The starting design was a 118-residue nanobody against holo-[acyl-carrier-protein] synthase from Bacillus anthracis.

Target sequence: MIVGIGIDIIELNRIEKMLDGKLKFMERILTENERNVAKGLKGSRLTEFVAGRFAAKEAYSKAVGTGIGKEVSFLDIEVRNDDRGKPILITSTEHIVHLSISHSKEFAVAQVVLESSSS

Starting binder: QVQLVESGGGLVQPGGSLRLSCAASGFTVSDYVMIWVRQAPGKGPEWIAYIENGQSSTRDDSTKGRFTISRDNAKNTLYLQMTSLKPEDTALYYCARSNESGGGFHYRGPGTQVTVSS

Numbering is sequential along each chain and follows no antibody scheme. The binder's CDR2 faced a charged patch, pairing Glu52 with target Arg80 and Arg59 with target Asp76. Its CDR3 made backbone hydrogen bonds to target Thr93 and Val97, while framework Pro45 rested on target Ser92 and framework Trp47 on target Asp76 and Glu78. All structures and outcomes here were computed rather than measured, and real binding may differ. Each round was compared with the best design so far, called the baseline.

The first round was p.Asn99Phe/p.Gly104Met/p.His106Tyr, all in CDR3. Asn99 had hydrogen-bonded to the backbone of target His95 and touched target Ile96, Gly104 had grazed that stretch, and His106 had hydrogen-bonded to target Ser117. Predicted affinity fell sharply, and no reliable pose emerged. Lost hydrogen bonds or crowding may have contributed.

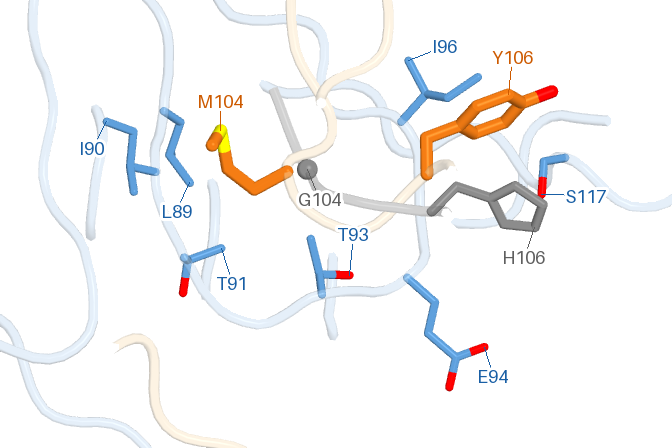
The swaps p.Gly104Met/p.His106Tyr near target Thr93 and Ser117, with old side chains gray, new ones orange and target residues blue. Only one of the repeated predictions is pictured each time, with dashes for its possible hydrogen bonds; the text goes by what most predictions agree on, which may be fewer bonds.

Round two, p.Ile35Phe/p.Thr58Leu/p.Gly103Leu, changed each CDR. Ile35 had brushed target Ile90, Thr58 had no lasting contact, and Gly103 had bonded backbone to backbone with target Val97. The variant was predicted to perform far worse than the baseline. It could not be placed confidently, leaving the cause unclear.

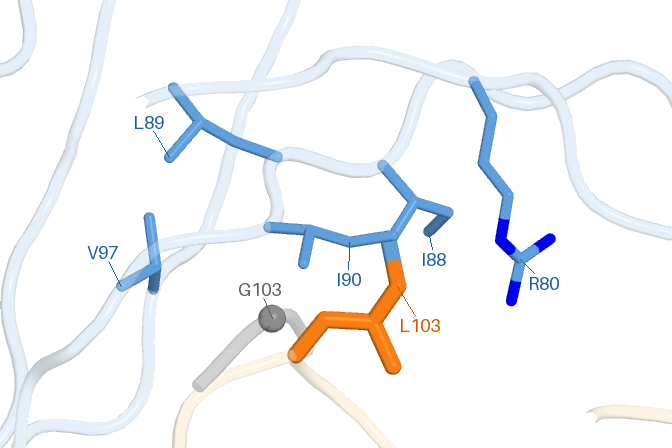
The swap p.Gly103Leu near target Leu89 and Val97.

Next came p.Thr58Tyr/p.Gly103Asn/p.His106Pro, replacing the uninvolved Thr58 and the partners of target Val97 and Ser117. Computed affinity was maintained, and the baseline stayed. Asn103 kept the backbone bond to target Val97 and added one through its side chain, while Pro106 lost the bond to target Ser117. Gain and loss may have cancelled.

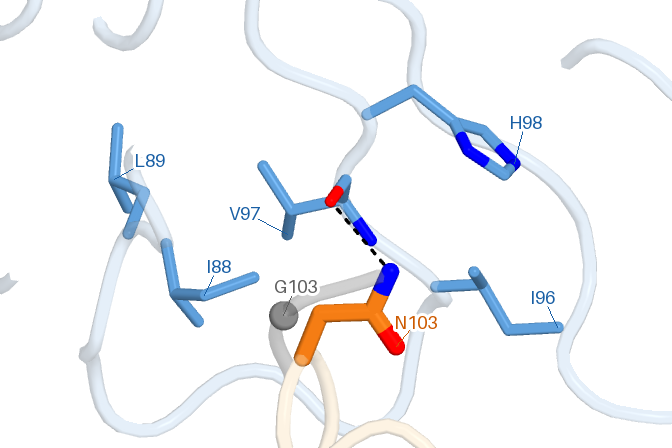
The swap p.Gly103Asn beside target Ile96 and Val97.

In p.Ser57Leu/p.Gly102Leu/p.Phe105Met, the outgoing Ser57 had hydrogen-bonded to target Asn33, Gly102 had skimmed the target's strands, and Phe105 had lain on target Ile90 with a backbone bond to target Thr93. Modelled engagement faded greatly, with no dependable pose. Losing the aromatic ring's broad hydrophobic face was one possible cause.

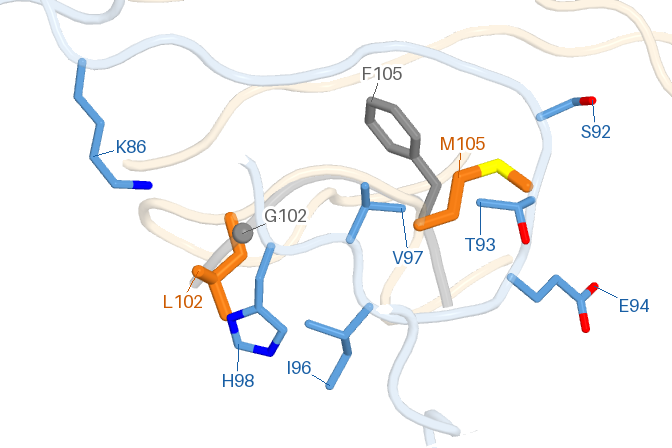
The swaps p.Gly102Leu/p.Phe105Met near target Lys86, Thr93 and Val97.

Round five tried p.Val33Tyr/p.Arg59Trp/p.Gly103Gln. Val33 in CDR1 had no steady partner, whereas Arg59 had formed a salt bridge with target Asp76 and Gly103 had held target Val97. Predicted binding was much reduced, and the pose was uncertain. Tryptophan cannot replace arginine's charge, although any of the swaps could have mattered.

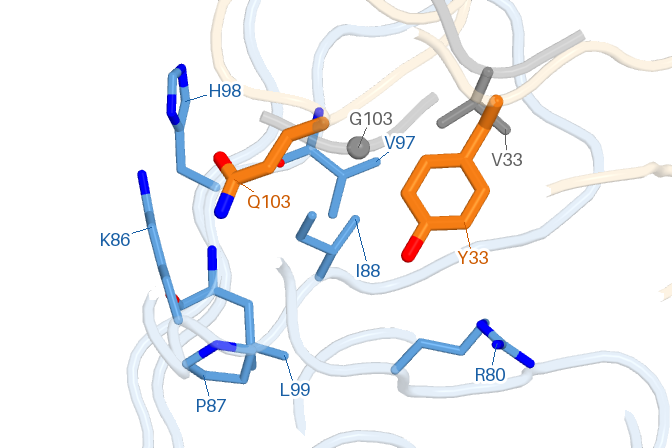
The swaps p.Val33Tyr/p.Gly103Gln near target Arg80, Ile88 and Val97.

Round six made p.Ser101Tyr/p.Gly104Thr/p.Phe105Lys in CDR3. Ser101 had lightly touched target Ile96 and His98, Gly104 had grazed target Leu89 and Val97, and Phe105 had covered target Ile90. Predicted affinity fell far below the baseline. No convincing pose remained, but charged lysine plausibly suited the hydrophobic spot poorly.

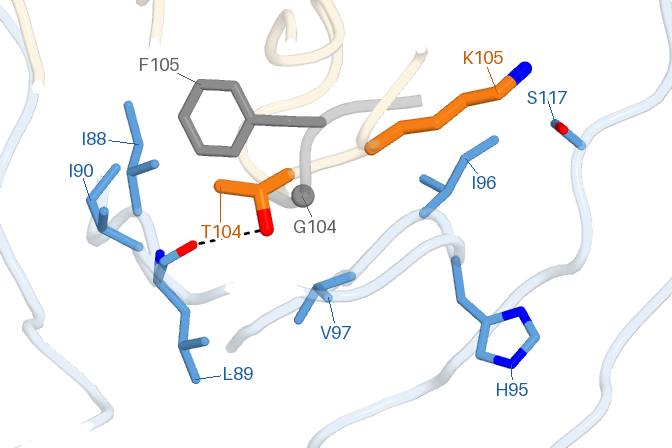
The swaps p.Gly104Thr/p.Phe105Lys near target Ile90 and Ile96.

In p.Tyr50Trp/p.Arg59His/p.Gly104Ser, that glycine changed alongside two CDR2 residues. Tyr50 had hydrogen-bonded to target Glu78 and leaned on target Arg80 and Ile90, and Arg59 had paired with target Asp76. The variant performed far worse in the prediction and had no trustworthy pose, perhaps because both the hydroxyl and the long, charged side chain were gone.

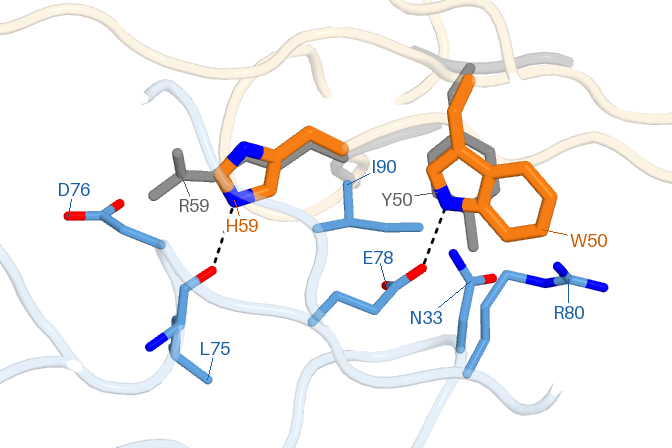
The swaps p.Tyr50Trp/p.Arg59His near target Asp76, Glu78 and Arg80.

Round eight, p.Val33Leu/p.Glu52Asp/p.Gly103Ser, altered the unpartnered Val33 and the residues bonded to target Arg80 and Val97. Predicted affinity increased, and this variant became the baseline. Leu33 reached target Ile90, the shorter Asp52 kept the salt bridge, and Ser103 hydrogen-bonded to the backbone of target Val97, though Asn99 lost its bond to target His95. Extra hydrophobic reach and a small hydrogen-bond donor may both have helped, but neither was tested alone.

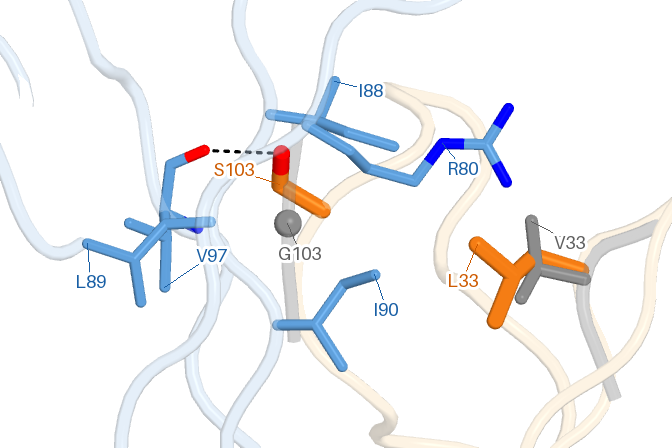
The swaps p.Val33Leu/p.Gly103Ser near target Ile90 and Val97.

The single swap p.Gln55Trp replaced a CDR2 residue then hydrogen-bonded to target Arg80. Expected engagement remained steady, and the swap was not kept. Trp55 lay against target Asn33 and Arg80, and hydrogen bonds appeared elsewhere, but Leu33 left target Ile90 and Ser103 lost its bond to target Val97, suggesting an even trade.

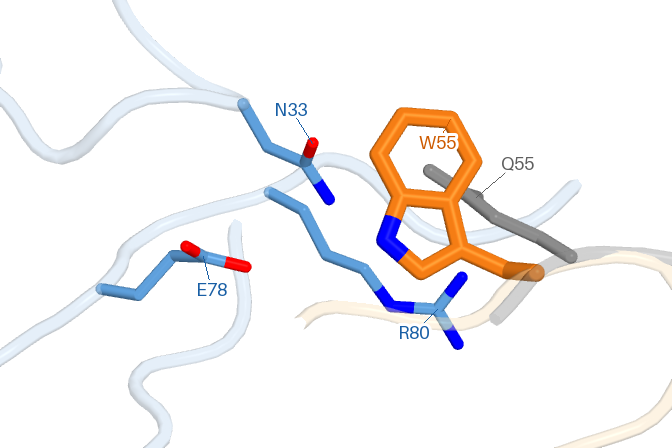
The swap p.Gln55Trp near target Asn33 and Arg80.

Round ten tested p.Thr58Tyr alone, at a CDR2 position still without a steady contact. Predicted binding was maintained, so the baseline stood. Tyr58 only brushed target Glu32, Asn33 and Glu78, probably too lightly to matter.

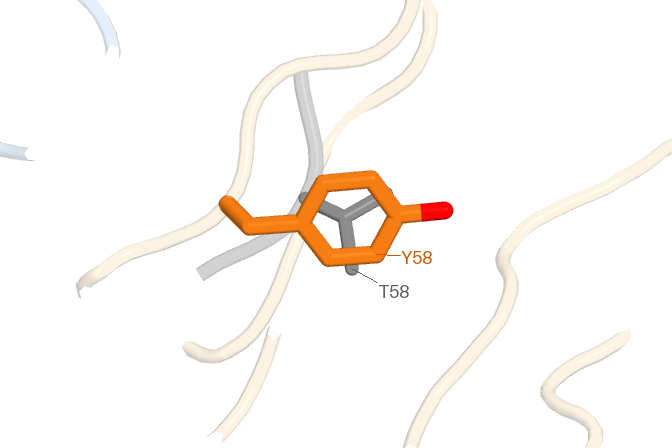
The swap p.Thr58Tyr, with no target residue near enough to draw.

Then came p.Thr58Tyr/p.Ser101Arg/p.His106Pro. Thr58 had no partner, Ser101 had grazed target Ile96, and His106 had bonded to target Ser117. Predicted affinity rose, and all three swaps were carried forward. Tyr58 skimmed target Asn33, Arg101 skimmed target Lys86 and His98, and Pro106 rested on target Ser117. Ser103 gained a backbone bond to target Val97, and binder Asp61 replaced Asp60 as the like charge beside target Glu32. Proline may have steadied CDR3, but these contacts did not clearly explain the gain.

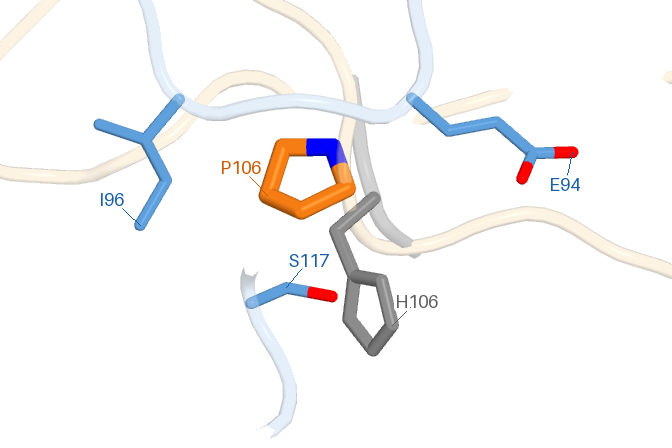
The swap p.His106Pro near target Glu94, Ile96 and Ser117.

Round twelve made p.Asn99Ser in CDR3, where asparagine had rested against target Ile96. The variant was predicted to perform slightly better and became the baseline. Ser99 kept that contact, and Ser103 settled against target Val97. A smaller side chain may have let the loop fit more closely.

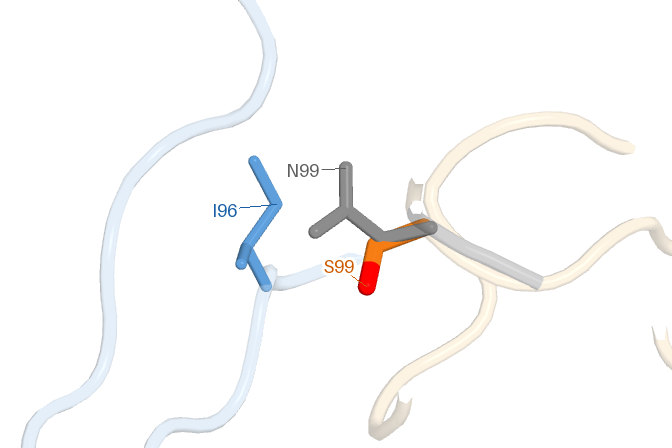
The swap p.Asn99Ser beside target Ile96.

In p.Gln55Glu/p.Ser103Asn/p.Gly104Ala, Gln55 had by then no steady partner, Ser103 had bonded to the backbones of target Leu89 and Val97, and Gly104 had grazed both. Computed affinity decreased steeply, without a reliable pose. Since Asn103 had been tolerated in round three, suspicion fell more on the new charge or the loss of glycine, which allows backbone angles that other residues disfavor.

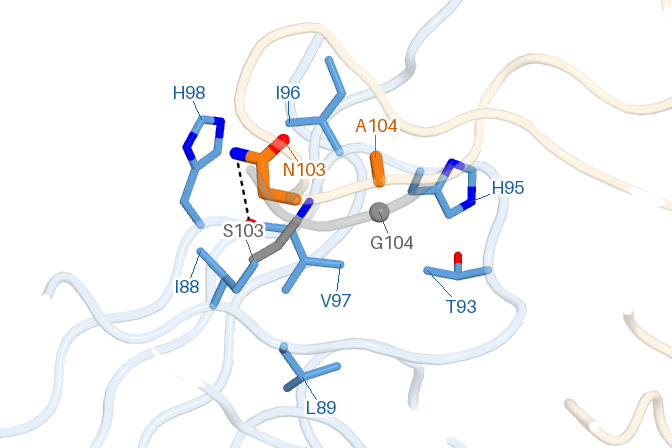
The swaps p.Ser103Asn/p.Gly104Ala near target Leu89, His95 and Val97.

Round fourteen was p.Asp52Tyr/p.Ser57Ile/p.Ser99Tyr. Asp52 had paired with target Arg80, Ser57 had brushed target Asn33, and Ser99 had touched target Ile96. Modelled engagement weakened. Tyr52 lay against target Arg80 and Asp82, Ile57 made only glancing contacts, and Tyr99 stayed on target Ile96. Aromatic packing probably failed to repay the lost salt bridge.

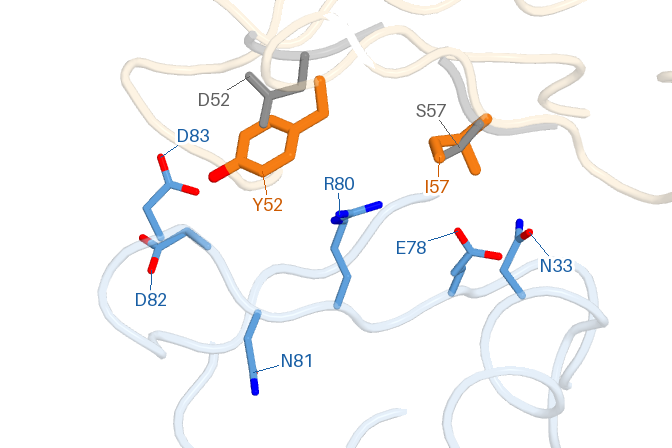
The swaps p.Asp52Tyr/p.Ser57Ile near target Asn33, Arg80 and Asp82.

Round fifteen tried p.Tyr50His/p.Gly102Met/p.Pro106Tyr. Tyr50 had contacted target Glu78, Arg80 and Ile90, Gly102 had grazed target Ile88, and Pro106 had sat loosely by target Glu94 and Ser117. Predicted binding was greatly reduced, and the pose shifted. His50 kept the hydrogen bond to target Glu78 but left target Arg80, Met102 touched little, and Tyr106 met target Glu94. Added CDR3 bulk or the smaller ring at position 50 may have displaced the binder.

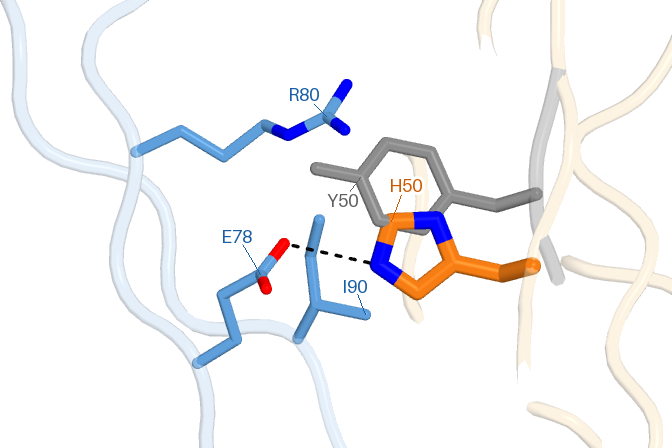
The swap p.Tyr50His near target Glu78, Arg80 and Ile90.

The best design overall came from round twelve and carried p.Val33Leu/p.Glu52Asp/p.Thr58Tyr/p.Asn99Ser/p.Ser101Arg/p.Gly103Ser/p.His106Pro. It was predicted to bind far better than the start, with moderate confidence in its interface.

Final binder: QVQLVESGGGLVQPGGSLRLSCAASGFTVSDYLMIWVRQAPGKGPEWIAYIDNGQSSYRDDSTKGRFTISRDNAKNTLYLQMTSLKPEDTALYYCARSSERGSGFPYRGPGTQVTVSS

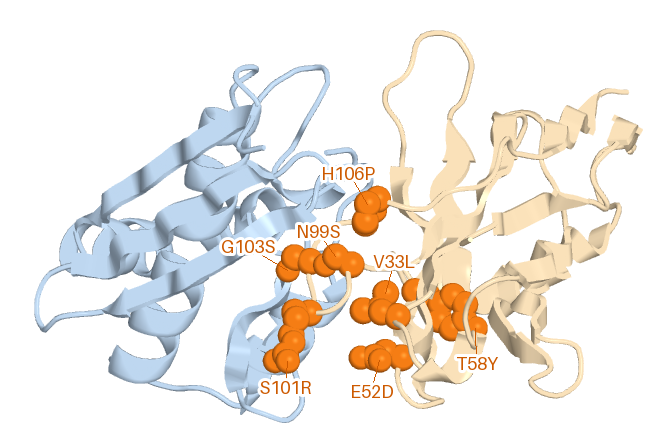
The whole final complex, with the target pale blue, the binder pale orange and side chains that differ from the start as orange spheres.

Against this target, the predictions favored complementary charges in CDR2: an acid at binder position 52 for target Arg80 and arginine at 59 for target Asp76, with Tyr50 hydrogen-bonding to target Glu78. They favored hydrophobic cover of target Ile90 by binder Leu33, Trp47, Tyr50 and Phe105. In CDR3, they favored small residues along the target's strands, with serine at 99 against target Ile96 and serine at 103 bonding to the backbones of target Leu89 and Val97. They disfavored variants that removed either salt bridge, replaced binder Tyr50, Gly104 or Phe105, or put bulk at binder position 102, although those swaps always came in combinations and none could be blamed alone.